The target was a carboxymuconolactone decarboxylase-like domain-containing protein.

Its sequence: MNCQDIEKIGKIQSDRKTANEFYSKNSEVYRSFVSMERKTYSNGELEKRYKEMIAIGISIIINCESCLEWHIKEALRSGASEKQIIEAIEVGIEMGGGPATVSARFAMKVLKYYQQKA

The starting minibinder: NELAVLQAEQAILDAIADKNEDYIEEYVVAENKVEDLYDEGGSAEEIAELAAEKIEEFEEKVEKAEQ

In silico complex, binder last:
């Protein structure tokens, strides 16, 4: 993968950290959202990796690149295989059609980024 | 390293966020430090040590606030 792709992913990561810190300090509503988010993606009756993969499929549909970067990272870290993540992307493609394949291009770059880090 | 990051973030979450939502800012700051170390290629041992440090710092802050 090229330097522009690495830089884009790095900026997504740093912007998320900066924004999360800023809004957690300045917004009670945002602190409630953070609390809800962390509870949502904790292990429960459905293990975290499966919930992260559900979120990957949703992120494909809504074309959220920052969401794709986060949920692919979290899925991998919680034990999902690359092949399992590709199947989650496939669900998004089936439900979203042609436009969802555009989102899948970025998802591919995120997978390659974390493969390189492994 | 992936398991170590998840364990670190969950341990910090358990120590901080379960106390009440007022401590969510402290969790986010600690999480960011752990994420930075992970992104820089930190070892599982370094990540675990950082998490323990952040939990200890938080517990001291809570102890002072309860006095």
């Amino acid at each position: 993968m090229n330097c522009q792709d690495i830089e884009k992913i790095g900026k997504i990561q740093s912007d998320r950290k900066t924004a999360n810190e800023f809004y957690s300090k300045n917004s009670e509503v945002y602190r409630s959202f953070v609390s809800m988010e962390r509870k949502t993606y904790s292990n429960g009756e459905l293990e975290k990796r499966y919930k992260e993969m559900i979120a990957i499929g949703i992120s494909i549909i809504i074309n959220c690149e920052s969401c794709l970067e986060w949920h692919i990272k979290e899925a991998l870290r919680s034990g999902a295989s690359e092949k399992q993540i590709i199947e989650a992307i496939e669900v998004g493609i089936e439900m979203g059609g042609g436009p969802a394949t555009v989102s899948a291009r970025f998802a591919m770059k995120v997978l390659k980024y974390y493969q390189q880090k492994a | 390293n992936e398991l170590a990051v998840l364990q670190a973030e969950q341990a910090i979450l358990d120590a901080i966020a379960d106390k009440n939502e007022d401590y969510i800012e402290e969790y986010v700051v600690a999480e960011n430090k752990v994420e930075d170390l992970y992104d820089e290629g930190g070892s599982a041992e370094e990540i675990a040590e950082l998490a323990a440090e952040k939990i200890e710092e938080f517990e001291e802050k809570v102890e002072k606030a309860e006095q």

All structures and binding effects described here were computed rather than measured.

In the first trial, histidine in place of the binder's Tyr27 was expected to weaken binding. From helix 2, the tyrosine had packed against the target's Arg38 and hydrogen-bonded to it. Histidine may have been too short for this, but the variant could not be placed reliably on the target. The starting design remained the current lead.

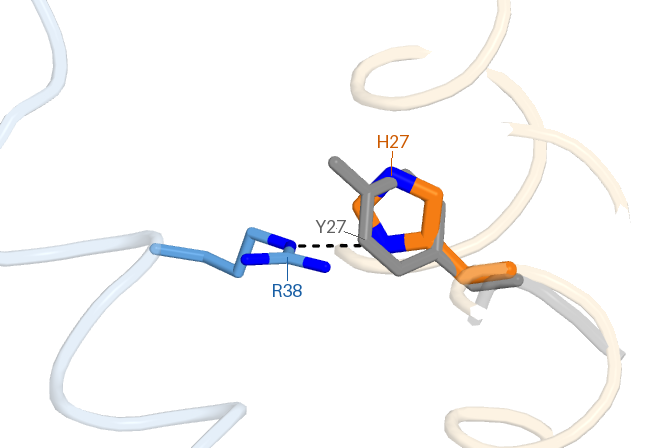
Histidine (new, orange) in place of the binder's Tyr27 (old, gray), with the target's Arg38 (blue). The close-ups each come from a single predicted structure, whose polar contacts are dashed; the text goes by what most predictions agree on, which may be fewer bonds.

The second trial, valine in place of Ile24 and arginine in place of Asn32, was classed as reducing predicted affinity. The isoleucine had rested against the target's Arg31, Val34 and Ser35, while the asparagine had hydrogen-bonded to its Glu21 and Lys17 backbone. No dependable structure emerged to show which change mattered.

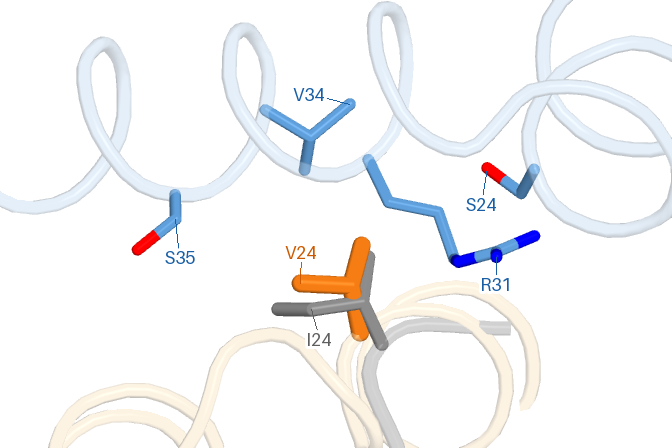
Valine in place of Ile24, with the target's Ser24, Arg31, Val34 and Ser35.

With glutamine in place of Val5, phenylalanine in place of Ile24 and lysine in place of Glu25, predicted binding went down sharply. The original residues had touched the target at Arg77, around Val34, and at Ser24 and Lys25, respectively. Crowding or charge repulsion was plausible, but the new arrangement was uncertain.

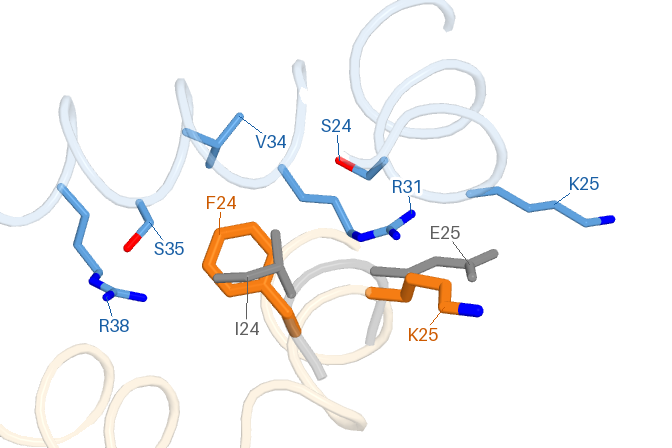
Phenylalanine in place of Ile24 and lysine in place of Glu25, with the target's Ser24, Lys25, Arg31 and Val34.

Tryptophan in place of Glu2, with lysine in place of Val28, was expected to weaken binding greatly. The glutamate had leaned on the target's Arg77, and the valine on its Asn20 and Ser24. A long, charged residue may have fitted the valine's spot poorly, though no trustworthy pose confirmed this.

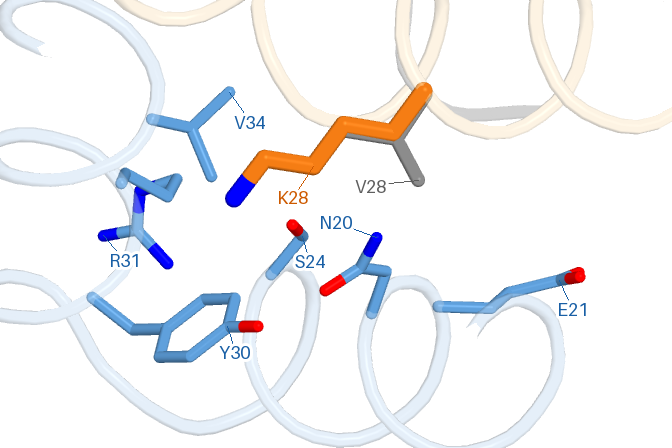
Lysine in place of Val28, overlaid on the earlier design's pose, with the target's Asn20, Glu21 and Ser24.

The fifth trial, tyrosine in place of Glu31, was classed as greatly enhancing predicted affinity. This helix 2 position gave up a salt bridge with the target's Arg38 to pack against its Trp70 and hydrogen-bond to its Lys73. A ring tipped with a hydroxyl probably suited that partly aromatic, partly polar patch. The binder's Glu35 also no longer sat near the like charge of the target's Glu74. This became the current lead.

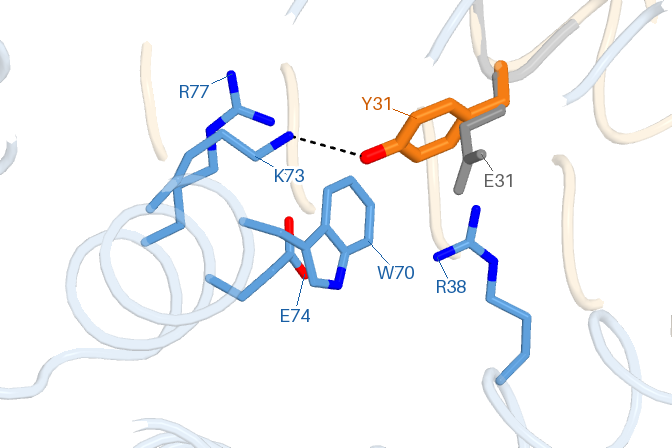
Tyrosine in place of Glu31, with the target's Arg38, Trp70, Lys73 and Glu74.

When aspartate was put in place of Glu35, modelled binding went down. The shorter acid kept the salt bridge to the target's Arg77 and added bridges to its Lys17 and Lys73, while the binder's Tyr31 switched its hydrogen bond from that Lys73 to Arg77. These apparently richer contacts did not explain the decline.

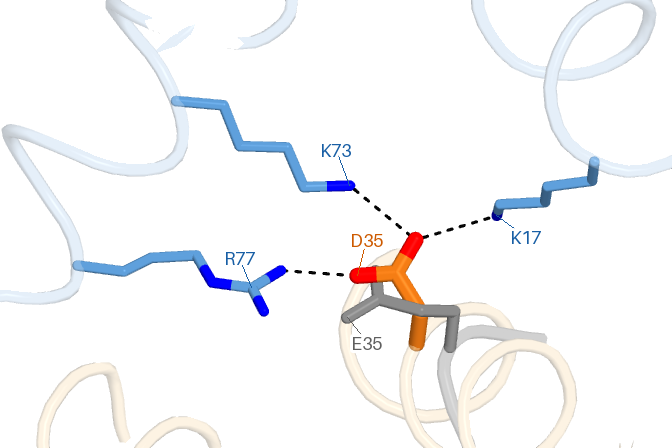
Aspartate in place of Glu35, with the target's Lys17, Lys73 and Arg77.

Tyrosine in place of Leu6, with asparagine in place of Glu25, was expected to improve binding. On helix 1, the leucine had only grazed the target's Arg77, whereas the larger ring lay against its Lys48, Arg77 and Ser78. The asparagine kept the packing against the target's Ser24 and Lys25, adding hydrogen bonds to that serine and the target's Glu21 backbone. Either change could have helped, and both joined the current lead.

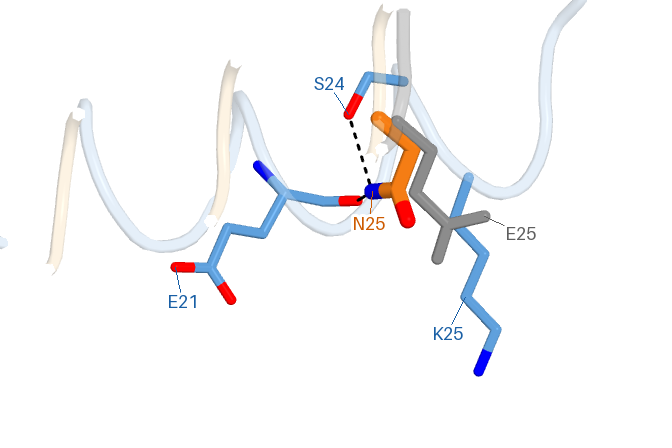
Asparagine in place of Glu25, with the target's Glu21, Ser24 and Lys25.

For aspartate in place of Leu13 and leucine in place of Tyr31, the computed verdict was reduced affinity. The aspartate added a salt bridge with the target's Arg38, but the new leucine found no stable partner. Losing the tyrosine's contacts with the target's Trp70, Lys73 and Glu74 probably outweighed that gain.

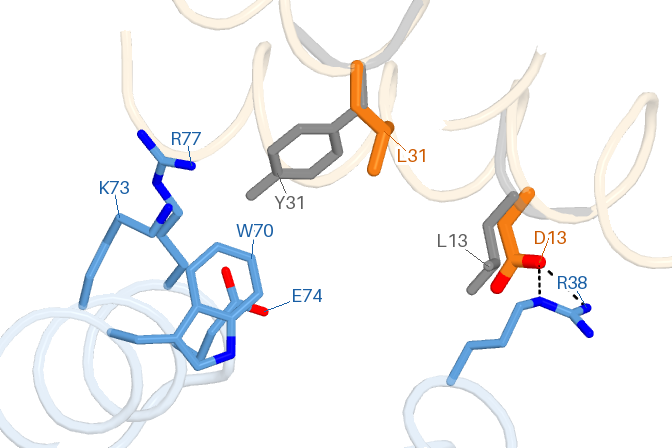
Leucine in place of Tyr31 and aspartate in place of Leu13, with the target's Arg38, Trp70, Lys73 and Glu74.

With arginine in place of Val29 and tryptophan in place of Asp36, predicted binding fell steeply. The arginine simply packed against the target's Glu21, as valine had. The tryptophan offered no lasting contact to replace the salt bridge to the target's Lys17, and the binder's Asn25 lost its hydrogen bonds. Those polar losses were the likely cost.

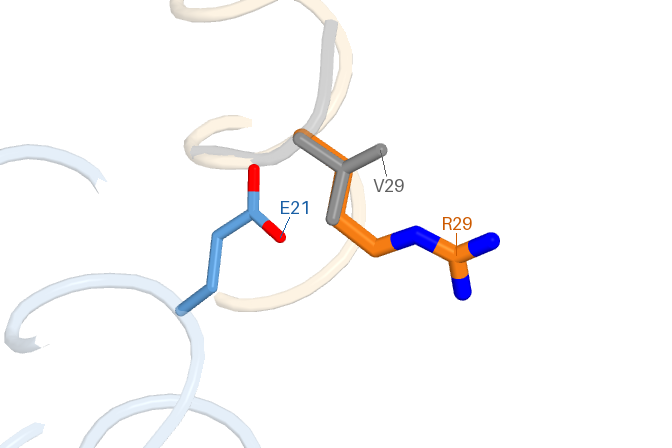
Arginine in place of Val29, with the target's Glu21.

In the tenth trial, alanine in place of Leu13, isoleucine in place of Glu35 and tryptophan in place of Tyr38 were expected to weaken binding substantially. The alanine still touched the target's Arg38, and the tryptophan traded the target's Lys117 for its Lys73, Arg77 and Tyr114. However, that Arg77 lost its salt bridges to binder positions 2 and 35, and the added packing apparently could not compensate.

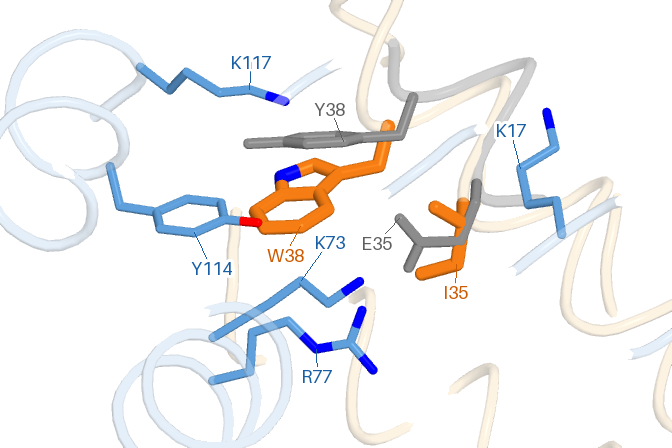
Tryptophan in place of Tyr38 and isoleucine in place of Glu35, with the target's Lys73, Arg77, Tyr114 and Lys117.

The variant with tyrosine in place of Ala17 and glutamine in place of Ile24 was predicted to be affinity-reducing. The tyrosine met the target's Arg38, just as alanine had. The glutamine gained a hydrogen bond to the target's Arg31 backbone but left its Ser35, and may have been too polar beside its Val34. The binder's Tyr6 also lost packing.

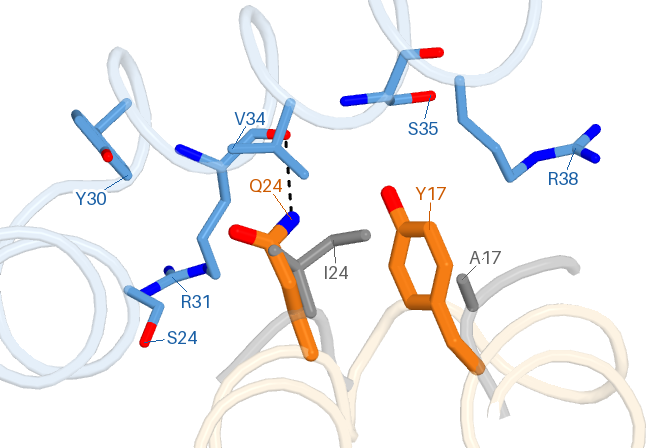
Glutamine in place of Ile24 and tyrosine in place of Ala17, with the target's Arg31, Val34, Ser35 and Arg38.

When the binder received arginine in place of Asp18, leucine in place of Val28 and glutamate in place of Val29, computed binding dropped sharply. The aspartate had formed a salt bridge with the target's Arg38, and both valines had touched its Glu21. Like charges may now have met at both sites, although the variant's placement was too uncertain to tell.

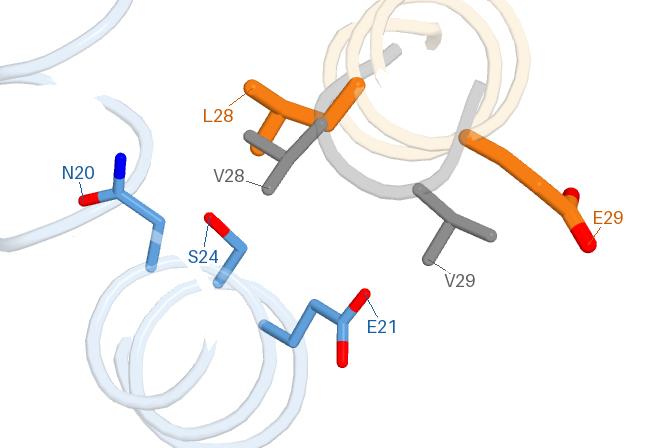
Leucine in place of Val28 and glutamate in place of Val29, with the target's Asn20, Glu21 and Ser24.

Isoleucine in place of the binder's Glu21, tyrosine in place of Asn25 and alanine in place of Tyr38 were expected to weaken binding. The loop isoleucine could not keep the hydrogen bond to the target's Ser32, the new tyrosine exchanged hydrogen bonds for packing, and the alanine no longer reached the target's Lys117. Their separate effects were unresolved.

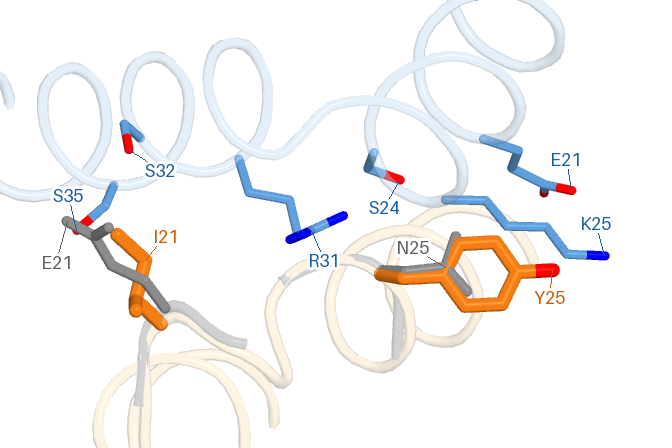
Tyrosine in place of Asn25 and isoleucine in place of the binder's Glu21, with the target's Ser24, Lys25, Arg31 and Ser32.

The fourteenth trial, asparagine in place of Glu2, glutamine in place of Leu13 and tyrosine in place of Asn25, was classed as enhancing predicted affinity. Binder position 2 lost its salt bridge to the target's Arg77, but the glutamine stayed against the target's Arg38 and added a hydrogen bond to its Ser42. The tyrosine lay across the target's Glu21, Ser24 and Lys25, and the binder's Glu35 gained a bridge to the target's Lys73. All three changes entered the current lead, though the same tyrosine had just appeared in a losing combination, so its own contribution was unclear.

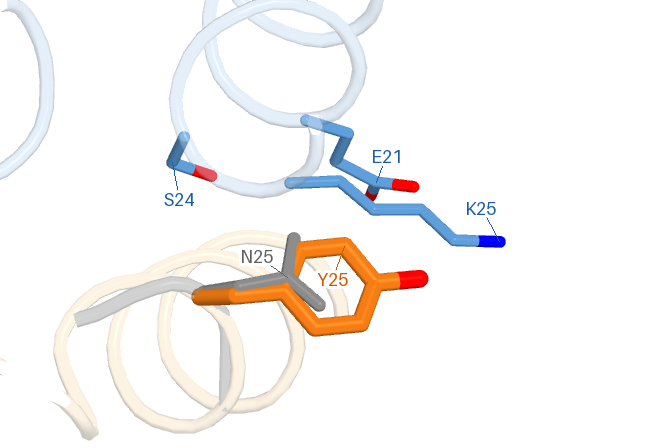
Tyrosine in place of Asn25, with the target's Glu21, Ser24 and Lys25.

With phenylalanine in place of Glu9, leucine in place of Asn32 and threonine in place of Tyr38, modelled binding went far down. Phenylalanine removed a likely repulsion from the target's Glu74, but also a salt bridge to its Arg77. Leucine touched the target's Lys17 and Glu21 without asparagine's hydrogen bonds, and threonine missed its Lys117. Packing seemed a poor substitute for polar pairing here.

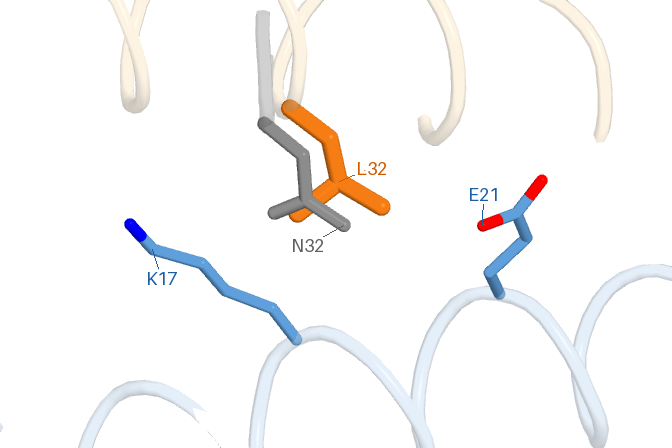
Leucine in place of Asn32, with the target's Lys17 and Glu21.

Tryptophan in place of Glu35 was expected to weaken binding severely. Salt bridges to the target's Lys73 and Arg77 gave way to a glancing contact with that arginine, and the binder's Val5 and Tyr6 lost packing. This lone change suggested that a bulky, neutral ring was ill suited to the positively charged patch.

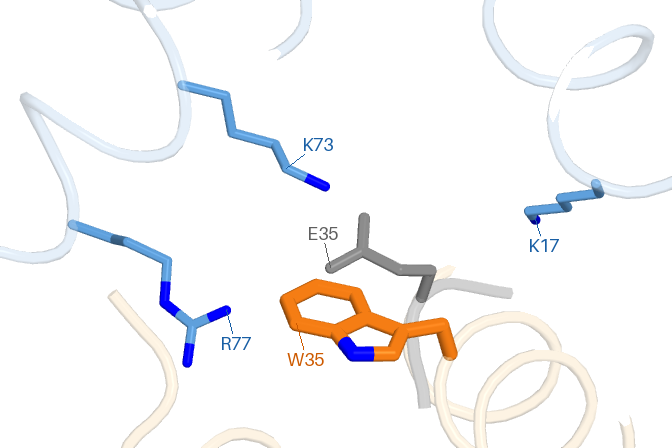
Tryptophan in place of Glu35, with the target's Lys17, Lys73 and Arg77.

For isoleucine in place of Tyr25 and methionine in place of Val28, the prediction was strongly reduced affinity. Both positions lost contact with the target's Glu21, as did the binder's Val29, and the binder's Asn32 lost its hydrogen bond to the target's Lys17 backbone. Helix 2 may have sat less snugly.

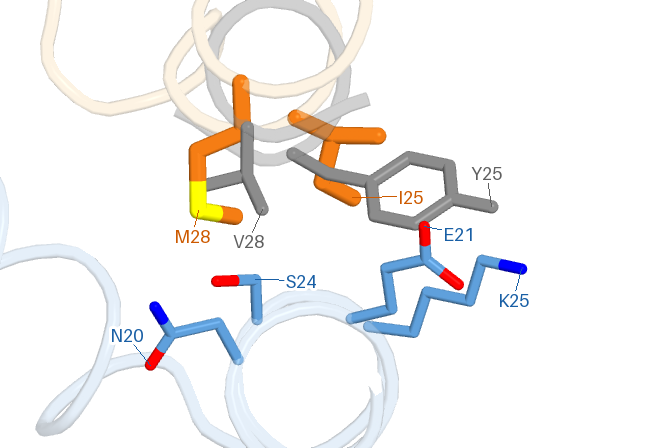
Isoleucine in place of Tyr25 and methionine in place of Val28, with the target's Asn20, Glu21, Ser24 and Lys25.

When tyrosine was put in place of Ala17 and asparagine in place of Tyr25, predicted binding declined steeply. Where alanine had lacked a consistent partner, tyrosine reached the target's Ser35 and Arg38, and the asparagine recovered its earlier hydrogen bonds. Yet the binder's Gln13, Tyr27 and Val28 each lost a contact, perhaps because the new ring displaced the helices.

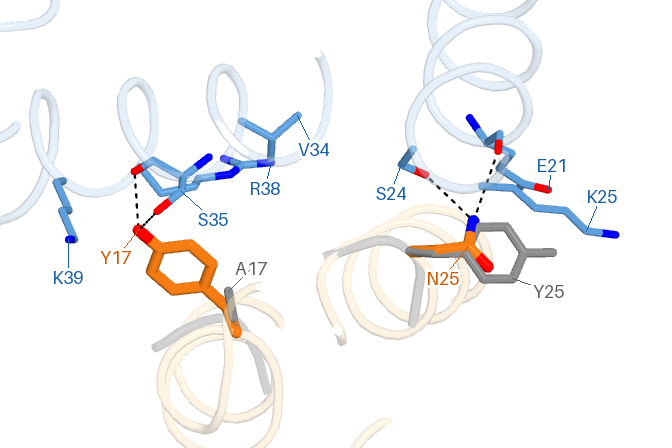
Asparagine in place of Tyr25 and tyrosine in place of Ala17, with the target's Glu21, Ser24, Ser35 and Arg38.

The best design came from the fourteenth trial and was predicted to bind far better than the start. It carried Asn2, Tyr6, Gln13, Tyr25 and Tyr31.

Its sequence: NNLAVYQAEQAIQDAIADKNEDYIYEYVVAYNKVEDLYDEGGSAEEIAELAAEKIEEFEEKVEKAEQ

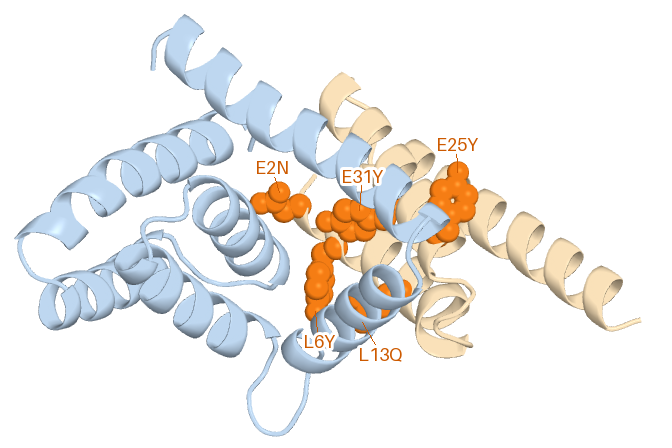
The final complex, with the target pale blue, the binder pale orange and the side chains that differ from the start as orange spheres.

For this target, the predictions most clearly favored tyrosine at binder position 31, against the target's Trp70, and glutamate at 35, paired with its Lys73 and Arg77. The binder's acids at 9, 36 and 39 met further positive charges, while its Gln13, Glu21 and Asn32 supplied hydrogen bonds. Packing came from the binder's branched, nonpolar Val5, Ile24, Val28 and Val29 and its tyrosines at 6, 25, 27 and 38, although most of these positions were tested only in combination, and 39 was never varied.

The predictions disfavored histidine at binder position 27 and either aspartate or tryptophan at 35. They also went against combinations that enlarged Val28, put a charge at 29, or replaced Ile24, Tyr31, Asn32, Asp36 or Tyr38. Overall, they favored adding contacts while preserving the polar pairings that helix 2 made around the target's Lys17, Lys73 and Arg77.